Client: The target is the DUF7344 domain-containing protein from Haladaptatus.

Target sequence: MPSAPKRLTNRELAERSHSTSRSDVPLNVLFRILSDRVRRRLLLLLSSGDGWISIDELADELLAERDATSRESLLVALHHTHLPQMADAGLLAYDSETDAVRYRSDARLERLLDEITAFDG

Starting binder: PSRFEREFRRLERLHRRGVAGEAGPAEEAGLRELSRLAERMARLVTDPDERGFIALARAYLRLQQ

Consultant: All structures and binding effects here come from computational prediction, not laboratory measurement.

Client: Does F53M cost us any binding?

Consultant: Yes, predicted binding drops. F53, in binder helix 3, rests against target F31 and S35. With methionine the binder has no reliable placement, perhaps because a flexible chain replaces a broad ring poorly.

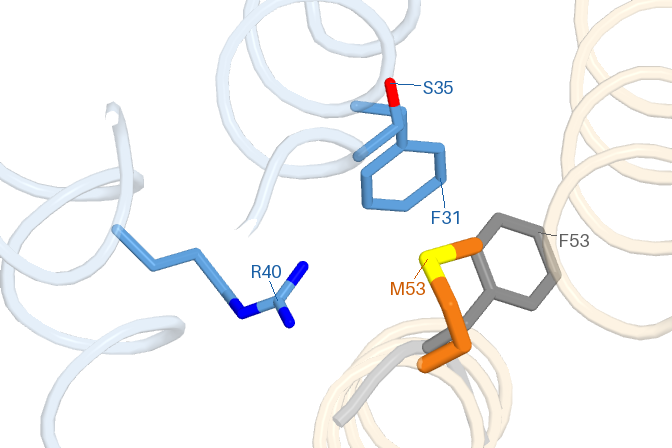
F53M near target F31 and S35, with the old side chain gray, the new orange and target residues blue. These views use one predicted model apiece and draw its polar contacts as dashes; a bond that most other predictions lack is treated as absent in the text.

Client: Does L63I make the binder bind better?

Consultant: No, it is predicted to bind worse. L63, late in helix 3, touches target L27, R111 and L112. Isoleucine branches closer to the backbone, which may disturb that fit, and the docking becomes uncertain.

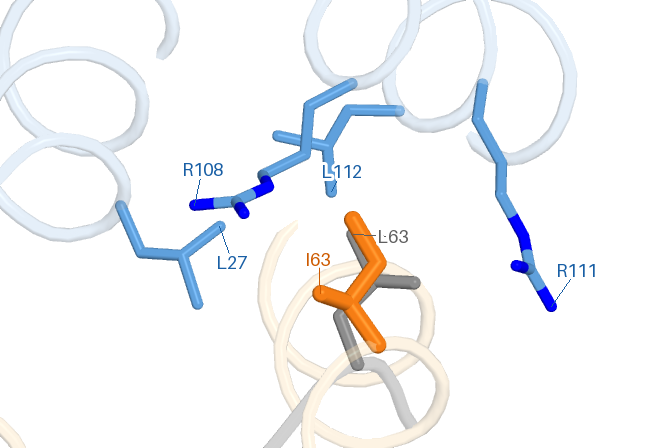
L63I near target L27, R111 and L112.

Client: What does G52E with L63I do to the strength of the complex?

Consultant: It strengthens the modelled complex. G52 in helix 3 only grazes target R40, whereas glutamate forms a salt bridge with it. I63 keeps leucine's three partners. Since L63I alone does worse, the new charge pair probably supplies the gain. This mutant becomes the current lead.

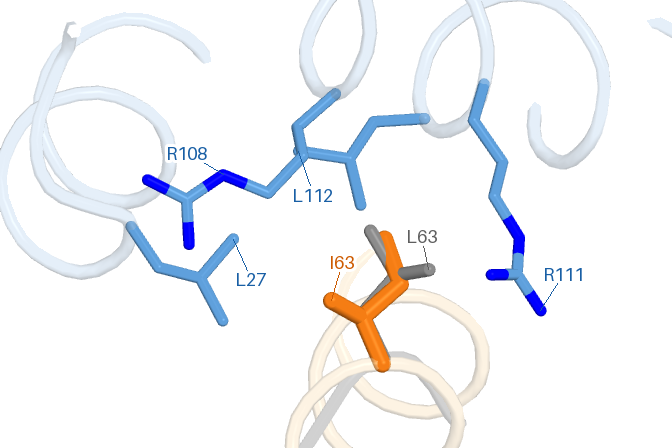
L63I in the double mutant, near target L27, R111 and L112.

Client: Is the effect of F8Y with E52A on affinity positive, negative or null?

Consultant: Strongly negative, as predicted. F8 in helix 1 touches target F31 and now gains a polar hydroxyl, while alanine cannot bridge to target R40. No dependable complex emerges, and either mutation could be responsible.

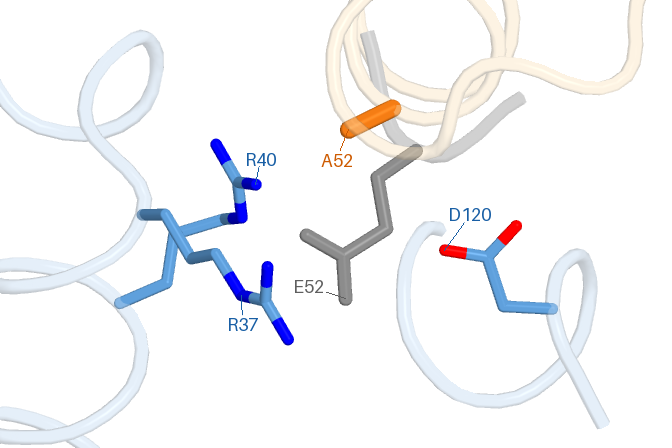
E52A near target R37, R40 and D120.

Client: What consequence does F8Y with E52I have for binding?

Consultant: Expected binding becomes much weaker. Isoleucine offers more bulk than alanine but still no charge for target R40. The placement is unresolved, and tyrosine may also disturb the contact with target F31.

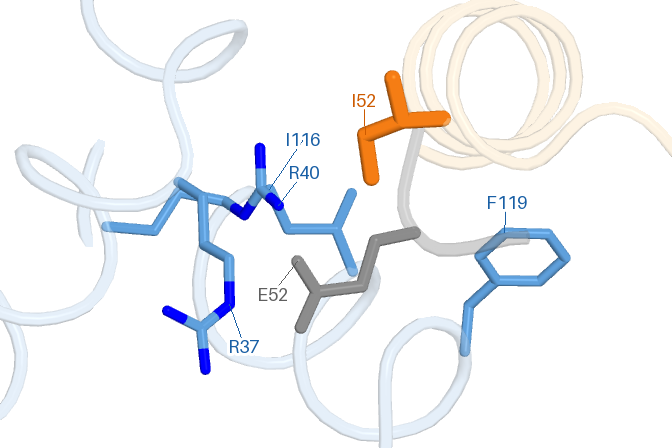
E52I near target R37, R40, I116 and F119.

Client: Do we lose binding with F4T?

Consultant: Yes, the prediction is weaker, with uncertain docking. F4 in helix 1 has no consistent target partner, so contacts don't explain it. The ring might support the binder's own fold.

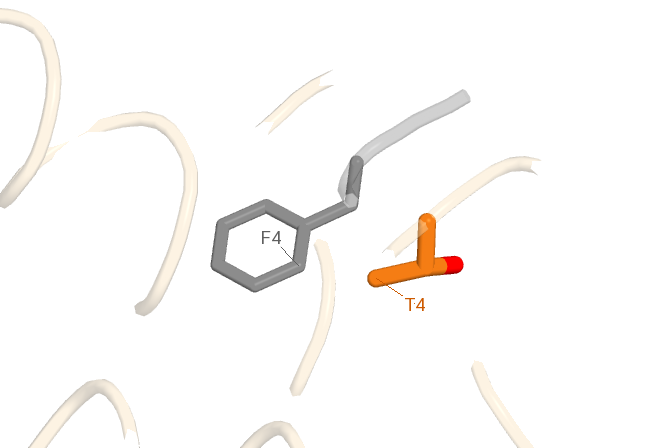
F4T overlaid on the lead's pose, with no target residue close enough to show.

Client: Do R16Q and R51F together improve binding?

Consultant: No, computed binding falls. Glutamine removes a like-charge pairing between R16 in helix 1 and target R32, while phenylalanine replaces R51 in helix 3, which leans on target F119. Both sound reasonable, yet the binder finds no clear position, and their effects can't be separated.

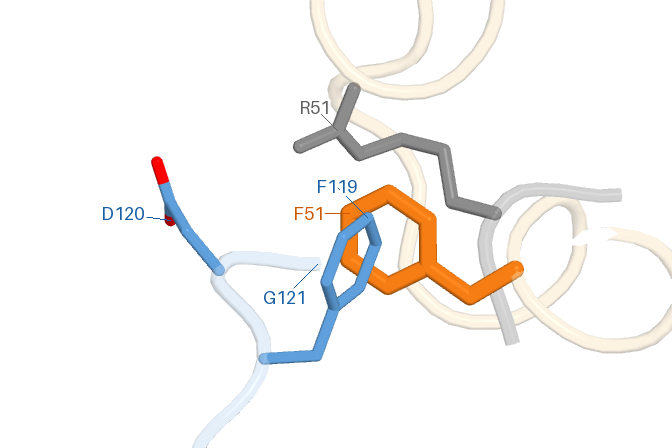
R51F overlaid on the lead's pose, near target F119, D120 and G121.

Client: What does A23F do to the complex?

Consultant: It greatly weakens the predicted complex, leaving its arrangement in doubt. A23 lies in a binder loop without lasting target contact, so the interface offers no explanation.

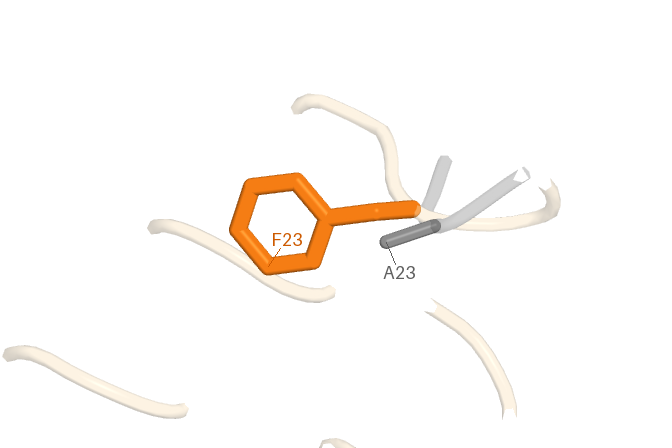
A23F, with no target residue close enough to show.

Client: Is D49M with A59E positive, negative or null for affinity?

Consultant: Very negative in the model. In helix 3, methionine gives up D49's salt bridge to target R37, and glutamate puts a negative charge where A59 touches target E115. Either could account for the unsettled docking.

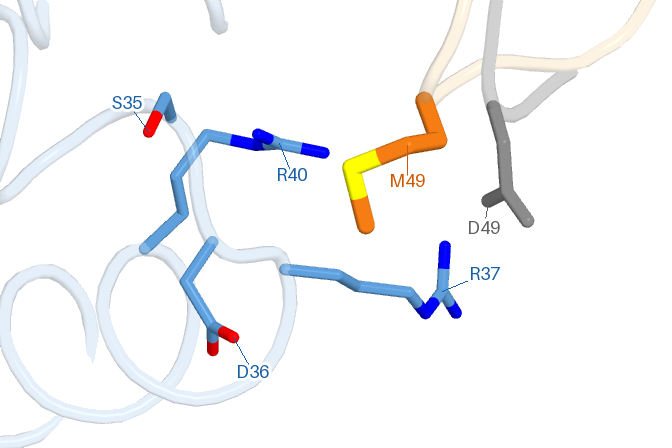
D49M overlaid on the lead's pose, near target S35, D36, R37 and R40.

Client: What consequence does A55G have?

Consultant: Predicted binding becomes far weaker, with no trustworthy placement. A55's methyl group meets target F119. Glycine removes it and may also loosen helix 3.

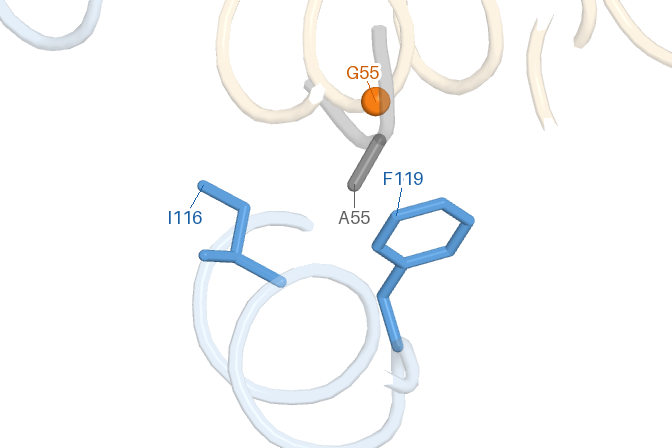
A55G overlaid on the lead's pose, near target I116 and F119.

Client: Does L56M cost us anything?

Consultant: Yes, much of the expected binding. L56 in helix 3 nestles among target F31, L34, S35 and I116. Methionine is also hydrophobic, but yields no convincing complex, suggesting that leucine's branched shape matters.

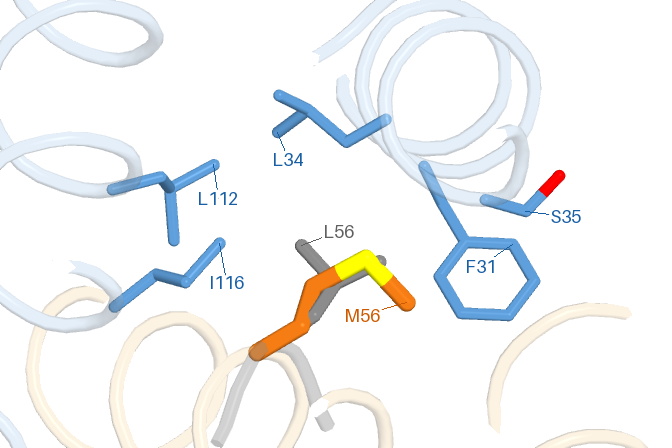
L56M near target F31, L34, S35, L112 and I116.

Client: Does A55L with R62Y bind better?

Consultant: No, far worse by prediction, and the docking is unclear. Leucine may crowd target F119 where alanine fits, and tyrosine forfeits the salt bridge from R62 in helix 3 to target E115. Neither mutation is isolated.

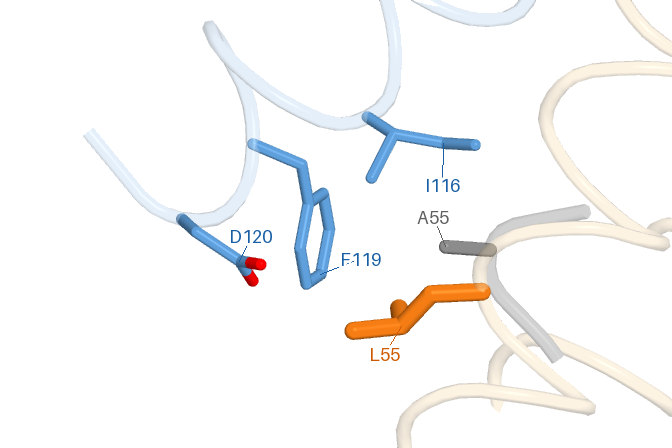
A55L near target I116, F119 and D120.

Client: What does F8Y with E52D do to the complex's strength?

Consultant: It sharply weakens the modelled complex, whose geometry becomes uncertain. Aspartate keeps the charge but may be too short to reach target R40. However, all three mutants replacing E52 also carry F8Y, so tyrosine beside target F31 could explain them all.

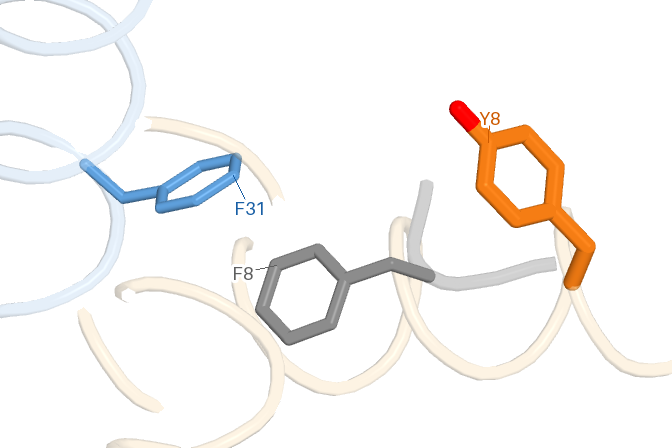
F8Y overlaid on the lead's pose, near target F31.

Client: Is the effect of the binder mutation R40E positive, negative or null?

Consultant: Positive for predicted affinity. This helix 2 position has no stable target contact before or after, and binder L56 even loses touch with target S35, so contacts don't explain the gain. A more negative binder may suit the target's arginine-rich face. The mutation joins G52E and L63I in the current lead.

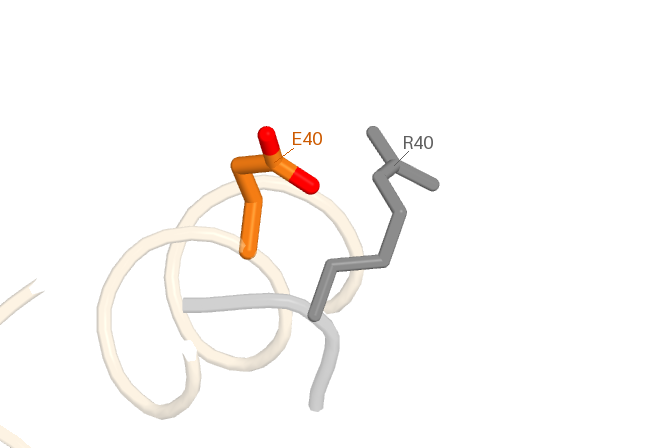
Binder R40E, with no target residue close enough to show.

Client: What consequence does G30A have for binding?

Consultant: Computed binding becomes much weaker. Neither glycine nor alanine at this helix 2 position keeps a target contact, so the cause is unclear. The added methyl might crowd the binder's own helices.

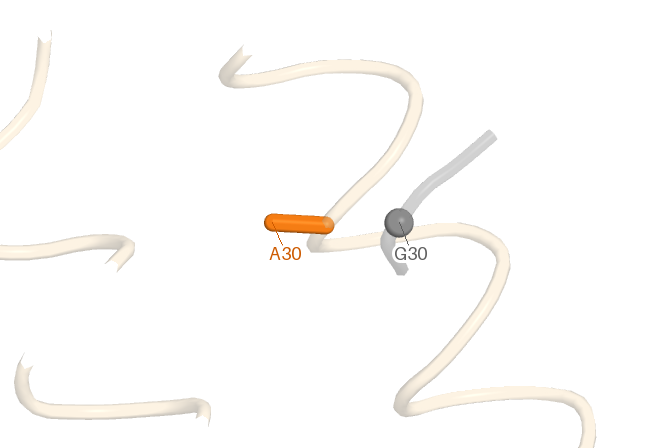
G30A, with no target residue close enough to show.

Client: Do R62N and I63S together cost us binding?

Consultant: Yes, the predicted loss is large, with no settled placement. Asparagine removes R62's repulsion with target R111, but also its salt bridge to target E115. Small, polar serine replaces the isoleucine touching target L27, R111 and L112. Either loss could matter.

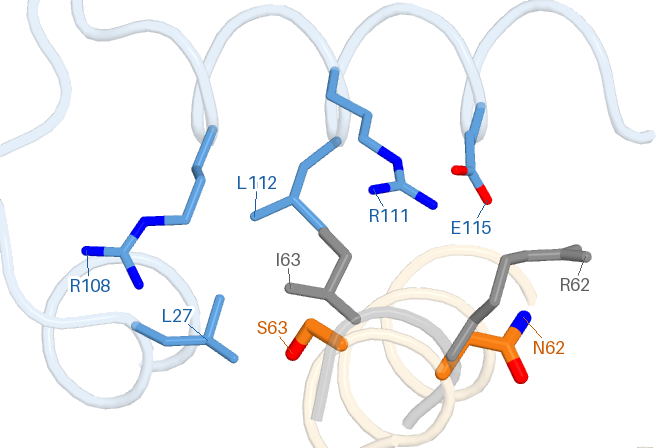
R62N and I63S overlaid on the lead's pose, near target L27, R108, R111, L112 and E115.

Client: Does H15F make the binder bind better?

Consultant: Yes, predicted binding rises greatly. H15 in helix 1 has no regular target partner, while phenylalanine lies against target F31, plausibly a better match for that hydrophobic ring. The binder shifts: its V19 gains target N28 and F31, and its D49 gains a backbone hydrogen bond with target R40. Binder F8 and F53 leave target F31, and binder R51 loses a salt bridge to target D120. This becomes the current lead.

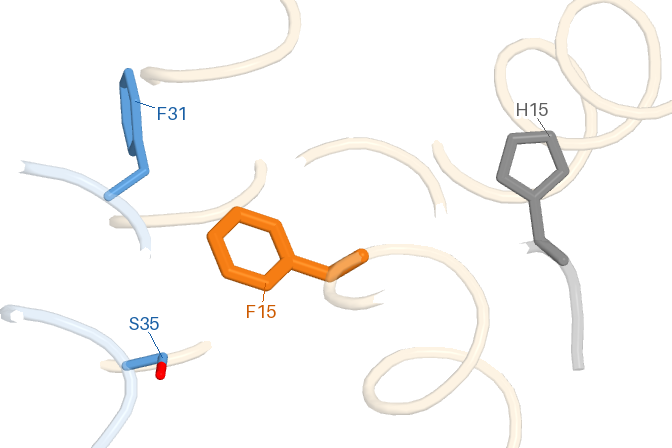
H15F near target F31 and S35, with the old binder overlaid on the new pose.

Client: Which design is best overall?

Consultant: That one, carrying H15F, R40E, G52E and L63I. It is predicted to bind far better than the start, with a confidently modelled interface.

Final binder: PSRFEREFRRLERLFRRGVAGEAGPAEEAGLRELSRLAEEMARLVTDPDEREFIALARAYLRIQQ

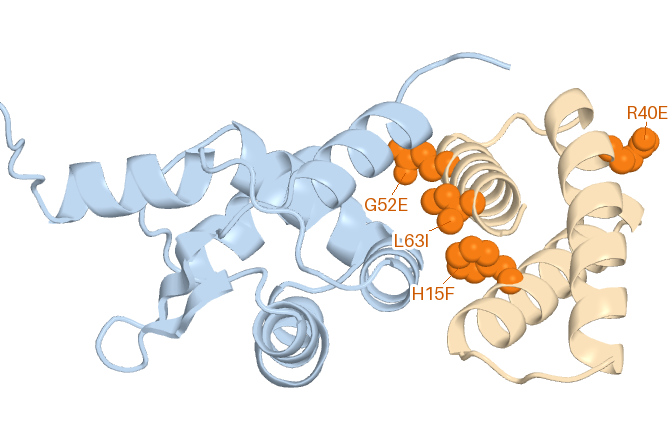
The final complex, with the target pale blue, the binder pale orange and side chains differing from the start as orange spheres.

Client: What does this target want from a binder?

Consultant: The predictions favor hydrophobic side chains around target F31, supplied by binder F15, V19, L56, Y60 and I63. Shape appears to matter: they prefer leucine at 56 and phenylalanine at 53, beside target S35, over methionine. Alanine suits 55, against target I116.

They also favor complementary charges around that patch. Binder D49 pairs with target R37, R41 and R66, binder E52 with target R40 and R41, and binder R62 with target E115. Binder R16 adds a hydrogen bond to the backbone of target S35.

Mutants that remove those salt bridges fare badly, though each carries a second mutation. The predictions also discourage glycine at 55 and treating positions without target contacts as free: F4T, A23F and G30A all lower expected binding.